# Interface swaps in an antibody Fv against a YopX domain protein

A phenylalanine met by both antibody chains marks the modeled binding site on the target, a YopX protein domain-containing protein from the Parcubacteria group. All structures and binding effects described here are computed, and none has been tested experimentally.

Target sequence: MKTIRTKSTKKGRDVSIVGEPINFRGIIYAPVNEQGVIFLFSKVHDDLGIKIEGIQQAYPDARGRRFNGRGWVEERIEFEYKASDFQTHGHDIEKCDIIVCWINDWQDCPIEVIELKNIIKEISK

Starting Fv: VH: EVQLVESGGGLVQPGGSLRLSCAASGFTFDVYYMTWVRQAPGKGLEWVSVINSSGNTYYADSVKGRFTISRHNSKNTLFLQMNSLRAEDTAVYYCARLHFRGGFDVWGQGTTVTVSS VL: DIQMTQSPSSLSASVGDRVTITCRASQSIDDHLNWYQQKPGKAPKLLIFAASSLDTGAPSRFSGSGSGTDFTLTISSLQPEDFATYYCQQNSRNTPITFGQGTKLEIK

Predicted complex (target, then binder):
């Protein structure tokens, strides 16, 4: 995990912990948590052909539709910082179609993983 | 710069096997779905198989049970294992990249498979 | 399965002509329709995706329209390099991907 510290020039906040610089569509630094992944995903879901039908606090985090290689289907989407956090959180793989993460550290994951680190690299070409 | 190059085609007898390869370069292979499409001599295009970025696969009914699509992401390579080949499998086989929004936006030049006695 | 039927099967036209090619799906496919150009001995080339979006590598004289079951590819002013076979292709439903039978565009 690459993180850097940045200092604010404003009163009341001295240091923020952020990810490595990415400079992608108005996002200067990489995500360091799930909320950062969700925000970055909001910048790329159109490029991925994913239409969002809903966002919720409960598992799974989102519902969408996309082309899955054969047809347009409903997708149940969970956001994680690392793909393996899905397991740590005890989420049921039978109730999720896609994990969206910053870092895919899950070898042989039984469901599709979208690693945003690779996506923004590809889209930025 | 973005390229797909197929190999492994040839002449084979009915009932035989071949393994096609497709080498990818110039793009981030891991994030794309990959596909095989074939074209029999003088005929139109026919979708054969697709594999998503996580390794899930789908097949046309005409090849289901006989063909296996696979990928090796660290080597940027797509494969098609073809078993129990038939004369109607004779075609040029193209590998193609599936654009995120659908559509096959990058194609190889194809490799020819001929199945005859 | 969703059948894709192209019309005409072939046509002859002169350089400078406006050309239209149609594609009909046996069921609604919304806008999940792509168009390809293929020259003899060459791989297909994507022209249009999502019914009407022009692919980056395609000339601006190509345009696509339609939704549901009826789709049209238009070439506004035919060029010598446009003589080829054109295919439509759907990827809408959780069913096999299918192509139309092709439309051969020839020099008149």
């Amino acid at each position: 995990m690459k993180t850097i510290r940045t200092k604010s020039t404003k009163k009341g906040r001295d240091v923020s912990i952020v990810g490595e610089p990415i400079n992608f569509r108005g996002i200067i630094y990489a995500p360091v948590n799930e909320q950062g992944v969700i925000f970055l995903f909001s910048k790329v879901h159109d490029d991925l052909g994913i239409k969002i039908e809903g966002i919720q606090q409960a598992y799974p985090d989102a519902r969408g539709r996309r082309f899955n290689g054969r047809g347009w289907v409903e997708e149940r989407i969970e956001f994680e910082y690392k793909a393996s956090d899905f397991q740590t959180h005890g989420h049921d793989i039978e109730k999720c179609d896609i994990i969206v993460c910053w870092i895919n550290d899950w070898q042989d994951c039984p469901i599709e993983v979208i690693e945003l680190k690779n996506i923004i690299k590809e889209i930025s070409k | 710069e973005v390229q797909l190059v197929e190999s492994g085609g040839g002449l084979v007898q009915p009932g035989g096997s071949l393994r096609l390869s497709c080498a990818a370069s110039g793009f981030t292979f891991d994030v794309y779905y990959m596909t095989w499409v074939r074209q029999a001599p003088g005929k139109g295009l026919e979708w054969v198989s697709v594999i998503n970025s996580s390794g899930n696969t789908y097949y046309a009914d005409s090849v289901k049970g006989r063909f296996t699509i696979s990928r090796h992401n660290s080597k940027n390579t797509l494969f098609l294992q073809m078993n129990s080949l038939r004369a109607e499998d004779t075609a040029v086989y193209y590998c193609a990249r599936l654009h995120f929004r659908g559509g096959f936006d990058v194609w190889g030049q194809g490799t020819t498979v001929t199945v005859s006695s | 399965d969703i059948q894709m039927t192209q019309s005409p099967s072939s046509l002859s036209a002169s350089v400078g002509d406006r050309v239209t090619i149609t594609c009909r799906a046996s069921q609604s496919i919304d806008d999940h329709l792509n168009w390809y150009q293929q020259k003899p001995g060459k791989a297909p080339k994507l022209l249009i995706f999502a019914a009407s979006s022009l692919d980056t590598g395609a000339p601006s004289r190509f345009s696509g329209s339609g939704s549901g079951t009826d789709f049209t590819l238009t070439i506004s002013s035919l060029q010598p390099e446009d003589f080829a076979t054109y295919y439509c292709q759907q990827n809408s439903r959780n069913t096999p991907i299918t192509f139309g039978q092709g439309t051969k565009l020839e020099i008149k």

Numbering is sequential along each chain. Binder residues carry the prefix VH or VL, and all others belong to the target. At the start, the phenylalanine, Phe67, lies against VH Leu98, VL Asn91 and VL Ile97, while CDR-H1 and CDR-H2 supply hydrogen bonds to Glu112 and Glu122. Each trial is compared with the baseline, the best design up to that point.

## Trial 1: VH Y58D + VH R101K

With these swaps, the modeled complex seems more tightly bound. VH Tyr58 only rests against Arg70, whereas aspartate keeps that contact and adds a salt bridge. VH Lys101 retains the arginine's contact with Gly49, reaches Asp47 and pairs with Asp46. Either new charge pair could account for the gain, and both swaps enter the baseline.

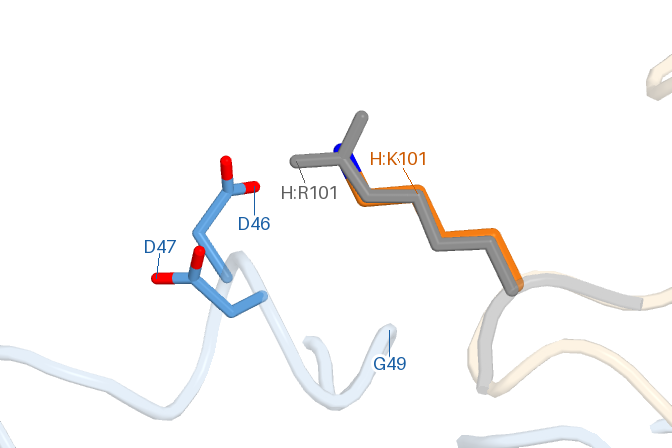
VH R101K, with the old side chain in gray, the new one in orange, and target Asp46, Asp47 and Gly49 in blue. These views use one predicted model apiece and draw its polar contacts as dashes; the text counts only contacts that most of the models share.

## Trial 2: VH Y32K

This swap is predicted to be strongly affinity-reducing. VH Tyr32 lies against Glu122 and donates a hydrogen bond to it. Lysine stays in contact and forms a salt bridge, but a flexible, charged chain apparently substitutes poorly for the rigid phenol. The baseline keeps tyrosine.

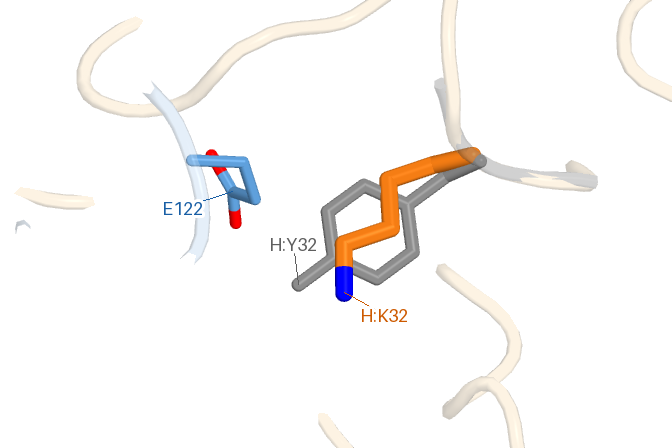
VH Y32K beside target Glu122.

## Trial 3: VH S54G + VH K101R

The main point about this pair is that it greatly weakens the predicted interaction. Glycine gives up both the contact of VH Ser54 with Glu112 and its hydrogen bond to the Val113 backbone. The restored VH Arg101 only grazes Asp46 and Gly49, without the lysine's salt bridge. Either loss could matter, and neither swap is kept.

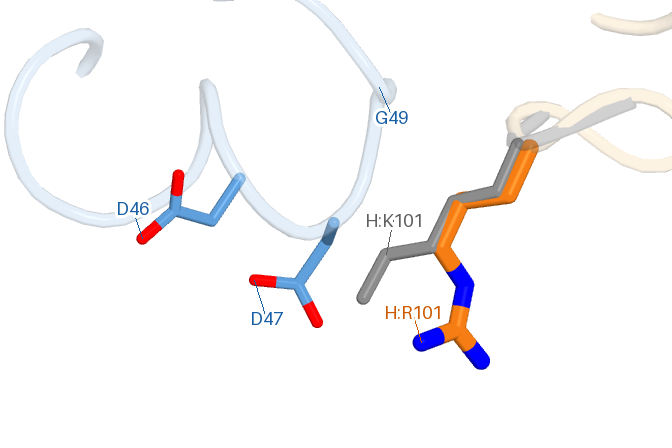
VH K101R with target Asp46, Asp47 and Gly49.

## Trial 4: VH D30N + VH S53K

With these swaps, the complex is expected to be far more loosely bound. In the baseline, VH Asp30 merely brushes Asn118, and VH Ser53 hydrogen-bonds to Glu112. The variant cannot be placed reliably on the target, so its contacts offer no explanation. Lysine may be too long for the serine's space, despite its complementary charge. The baseline stands.

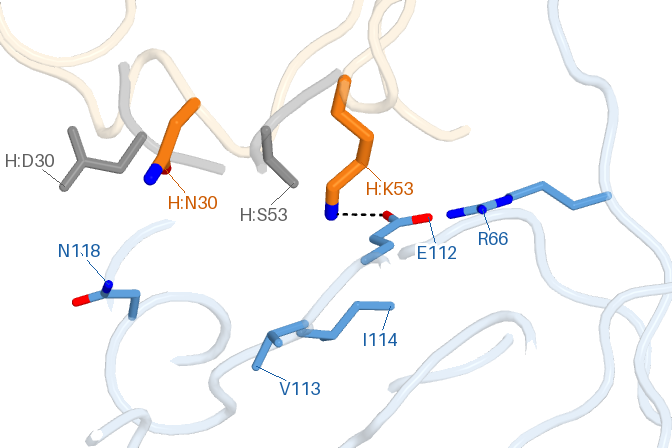
VH D30N + VH S53K with target Arg66, Glu112, Val113, Ile114 and Asn118.

## Trial 5: VH K101R + VL S92G

This pair is computed to be roughly affinity-neutral and is not adopted. VH Arg101 again lacks the Asp46 salt bridge, VL residue 92 stays marginal to Trp72, and VL Pro96 gains contact with Arg70. The tolerance of arginine here suggests that VH S54G is the costlier swap in trial 3, although compensation from the VL change remains possible.

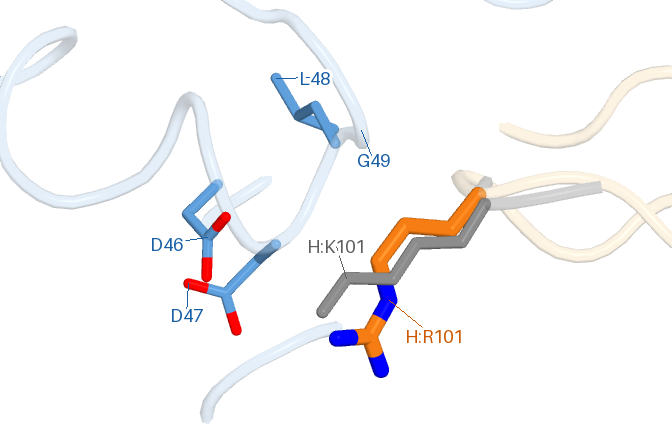
VH K101R with target Asp46, Asp47, Leu48 and Gly49.

## Trial 6: VH S53T + VH S54A

The thing to know about these swaps is that they strengthen the modeled interaction. VH Thr53 preserves the serine's hydrogen bond to Glu112. VH Ala54 loses the bond to the Val113 backbone but fits against Ile111 as well as Glu112. VH Asn52 also settles against Glu112, while VH Thr28 loses a hydrogen bond to Lys125. Closer packing around Glu112 plausibly outweighs the lost bonds, and both swaps are carried forward.

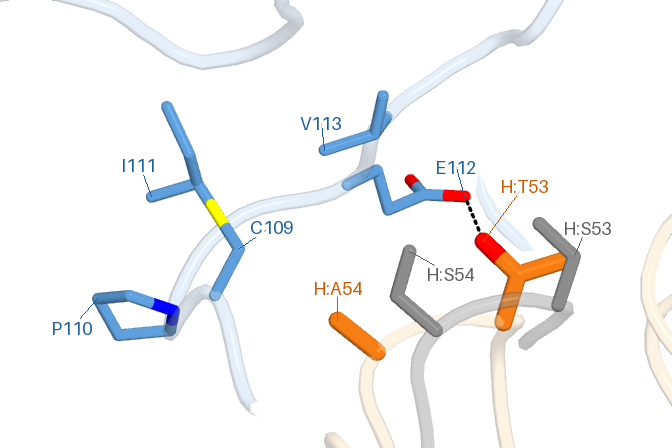
VH S53T + VH S54A along the target segment from Cys109 to Val113.

## Trial 7: VH Y32L + VL R93E

With this pair, the modeled complex seems much more loosely bound. VH Leu32 cannot form the tyrosine's hydrogen bond and scarcely reaches Glu122. Unlike the peripheral arginine, VL Glu93 pairs with Arg65 and lies against Gly71 and Trp72, but the backbone hydrogen bond between VL Ser92 and Trp72 disappears. Trial 2 makes loss of the tyrosine a likely contributor. Both swaps are discarded.

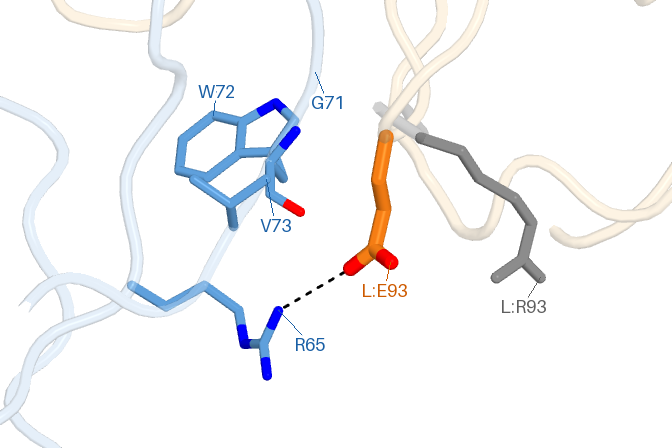
VL R93E with target Arg65, Gly71, Trp72 and Val73.

## Trial 8: VH A54G + VH D58Y

The prediction classes this pair as strongly affinity-reducing. VH Gly54 loses the alanine's packing against Ile111 and Glu112, and VH Tyr58 touches Gly69 and Arg70 without a salt bridge. Also lost are the VH Arg97 salt bridge to Glu122 and the contacts of VH Asn52 with Glu112 and VH Lys101 with Gly49. Glycine may loosen CDR-H2, consistent with trial 3, but its effect is not isolated. The baseline is unchanged.

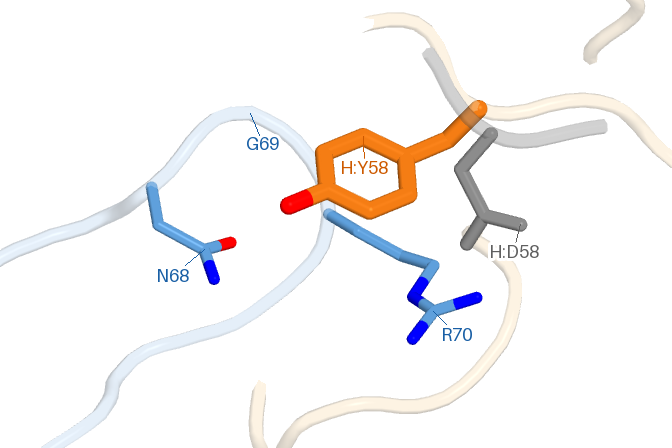
VH D58Y with target Asn68, Gly69 and Arg70.

## Trial 9: VH Y33R + VL N91Q

The central result is that these swaps weaken the predicted interaction. VH Tyr33 hydrogen-bonds to both Arg66 and Glu112 and covers Asn68 and Gly69. Arginine trades this network for a bond to the Phe67 backbone and places positive charge near Arg66, which is probably unfavorable. VL Gln91 keeps the asparagine's contact with Phe67. Gains elsewhere, including VH Phe100 against Ile123, come with losses such as the VL Ser92 bond to Trp72. Neither swap is retained.

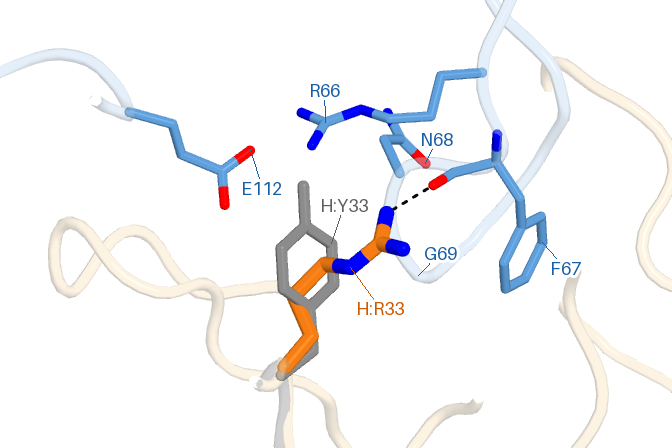
VH Y33R with target Arg66, Phe67, Asn68, Gly69 and Glu112.

## Trial 10: VH T53Q + VH D58T

With these swaps, the complex is predicted to be far more loosely bound. VH Gln53 touches Glu112 without the threonine's hydrogen bond, and VH Tyr33, VH Asn52 and VH Ala54 all lose their packing against that glutamate. The longer side chain may push its neighbors away. VH Thr58 also contacts Arg70 without the aspartate's salt bridge, so the cause is uncertain. The pair is dropped.

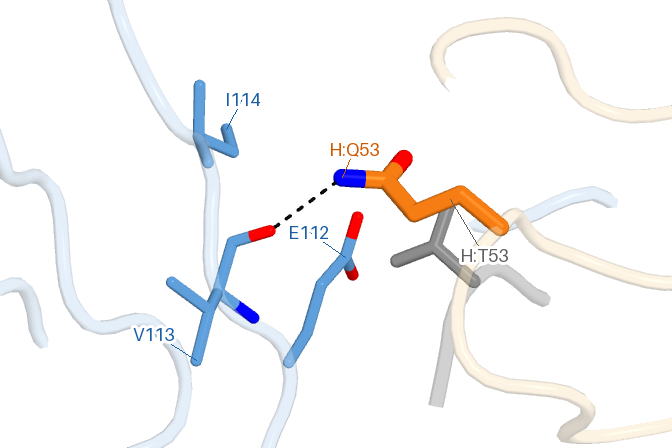
VH T53Q with target Glu112, Val113 and Ile114.

## Trial 11: VH V31T + VL S92L

This pair is modeled as strongly affinity-reducing. VH Val31 makes a nonpolar contact with Ile119, which the similarly sized but more polar threonine only skims. VL Leu92 loses the serine's backbone hydrogen bond to Trp72, perhaps because its bulk shifts the loop. The VH Arg97 salt bridge to Glu122 also disappears. The contributions cannot be separated, and the baseline stands.

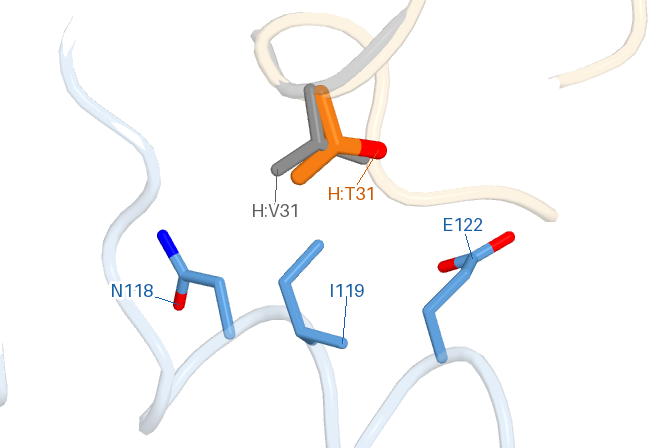
VH V31T with target Asn118, Ile119 and Glu122.

## Trial 12: VH V50N

The point to note about this swap is that it leaves the predicted interaction about the same. VH Val50 rests against Gly69, whereas asparagine hydrogen-bonds to that residue's backbone. The new bond may just repay the lost packing and the cost of removing water from an amide. Valine stays.

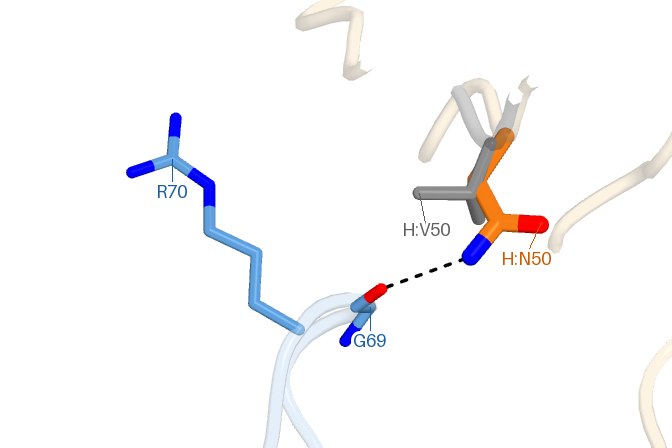
VH V50N with target Gly69 and Arg70.

## Trial 13: VH L98D

With this swap, the modeled complex seems far more loosely bound. VH Leu98 gives Phe67 a hydrophobic partner. The aspartate variant has no dependable binding geometry, so its contacts are unknown, but burying a carboxylate against an aromatic ring is likely to be costly. Leucine is retained.

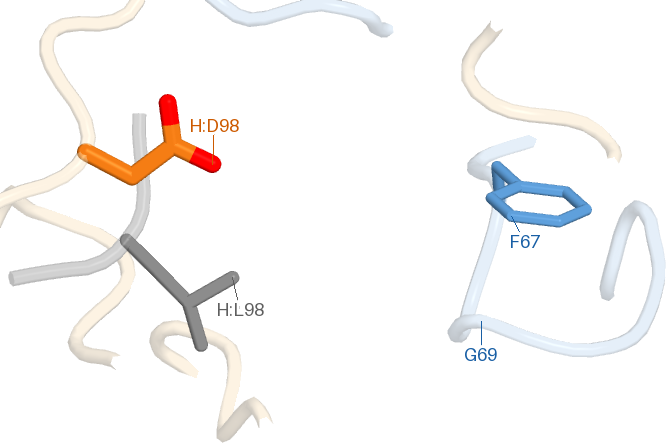
VH L98D with target Phe67 and Gly69.

## Trial 14: VH D30S

This swap is expected to be essentially affinity-neutral. Neither VH Asp30 nor its serine replacement makes a persistent contact with the target, which probably explains why removing the charge matters so little. The baseline keeps aspartate.

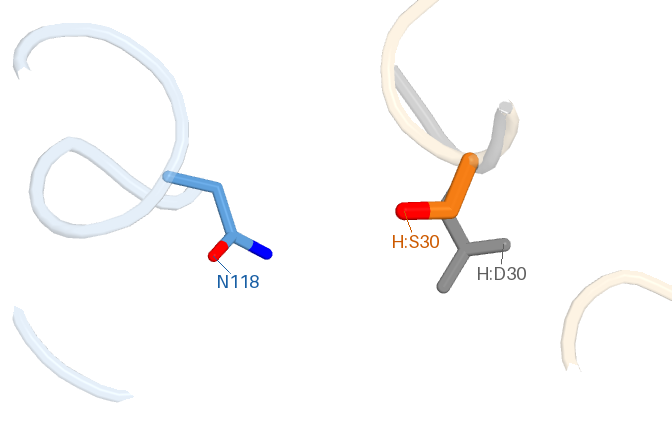
VH D30S with target Asn118.

## Trial 15: VL T95P

The thing to know about this swap is that it strengthens the predicted interaction. VL Thr95 only brushes Arg70, and proline has no lasting target contact of its own. Its neighbor VL Pro96, however, now lies against Phe67, Gly69 and Arg70. Proline restricts the backbone and may hold CDR-L3 in a shape that fits this surface. The swap joins the baseline despite the loss of the salt bridges from VH Asp58 to Arg70 and from VH Arg97 to Glu122.

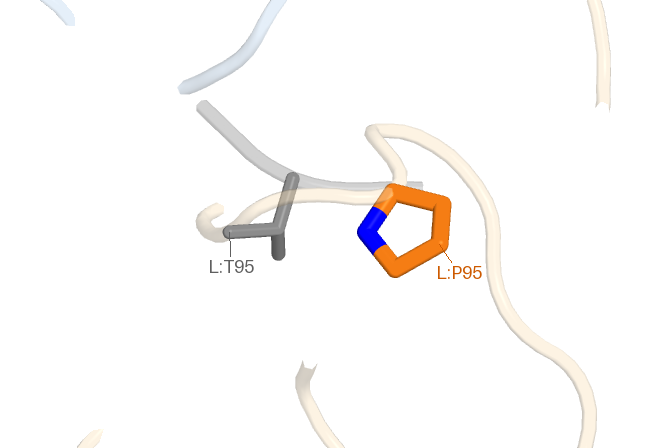
VL T95P, with no target residue near enough to be drawn.

## Trial 16: VH N52K

With this swap, the modeled complex seems more loosely bound. VH Asn52 touches and hydrogen-bonds to Glu112. Lysine bonds to the Asn68 backbone instead of pairing with the glutamate. VH Thr53 loses its own bond to Glu112, and VH Ala54 leaves Ile111 and Glu112. Added helix contacts from VH Thr28 and VH Val31 apparently do not compensate, and asparagine stays.

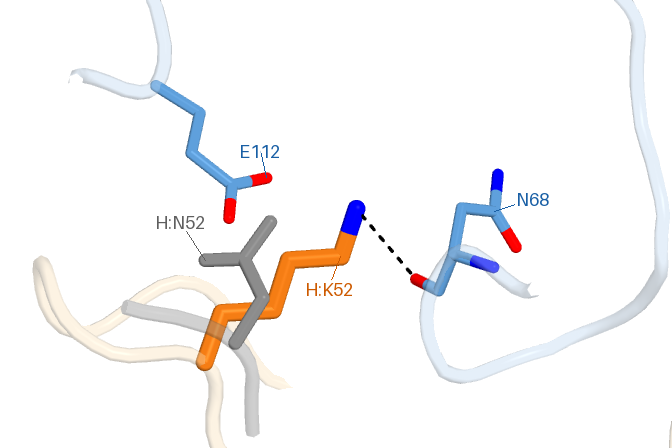
VH N52K with target Asn68 and Glu112.

## Final design: VH S53T + VH S54A + VH Y58D + VH R101K + VL T95P

The best design is that of trial 15, which includes the swaps from trials 1 and 6. It is predicted to bind far better than the starting Fv, and its interface is modeled with confidence.

Final Fv: VH: EVQLVESGGGLVQPGGSLRLSCAASGFTFDVYYMTWVRQAPGKGLEWVSVINTAGNTDYADSVKGRFTISRHNSKNTLFLQMNSLRAEDTAVYYCARLHFKGGFDVWGQGTTVTVSS VL: DIQMTQSPSSLSASVGDRVTITCRASQSIDDHLNWYQQKPGKAPKLLIFAASSLDTGAPSRFSGSGSGTDFTLTISSLQPEDFATYYCQQNSRNPPITFGQGTKLEIK

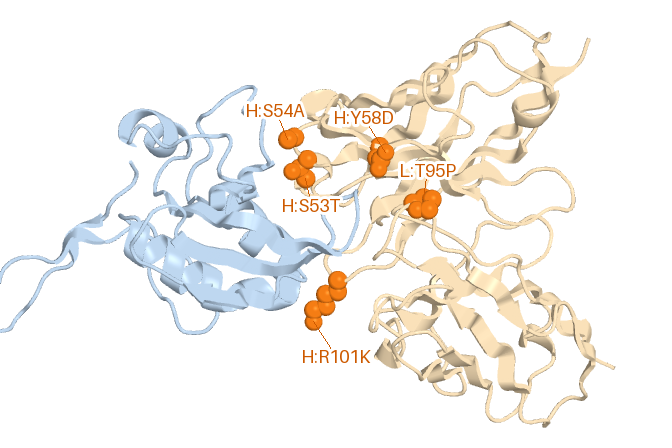
The final complex, with the target in pale blue, the binder in pale orange, and side chains that differ from the start as orange spheres.

## What the predictions favor

Around Phe67, the predictions favor largely nonpolar cover from VH Leu98, VL Pro96 and VL Ile97, supported indirectly by VL Pro95. Nearby, VL Ser92 supplies a backbone bond to Trp72, and VH Phe100 covers Leu48 and Ile123.

At Glu112, they favor neutral hydrogen-bond donors and a close fit: VH Tyr33, the compact VH Asn52 and VH Thr53, and the methyl group of VH Ala54. On the helix, they favor VH Tyr32 against Glu122, with VH Thr28 adding hydrogen bonds and nonpolar VH Val31 meeting Ile119.

VH Asp58 and VH Lys101 improve predicted binding together, although neither salt bridge appears indispensable. VH position 30 tolerates serine, and VH position 50 tolerates asparagine.

The clearest things to avoid are aspartate at VH 98 and lysine at VH 32 or VH 52, even with a target glutamate close by. Paired swaps argue, less directly, against leucine at VH 32, arginine at VH 33, long side chains at VH 53, glycine at VH 54, and VH V31T + VL S92L. In these models, preserving shape and existing hydrogen bonds generally counts for more than adding a complementary charge.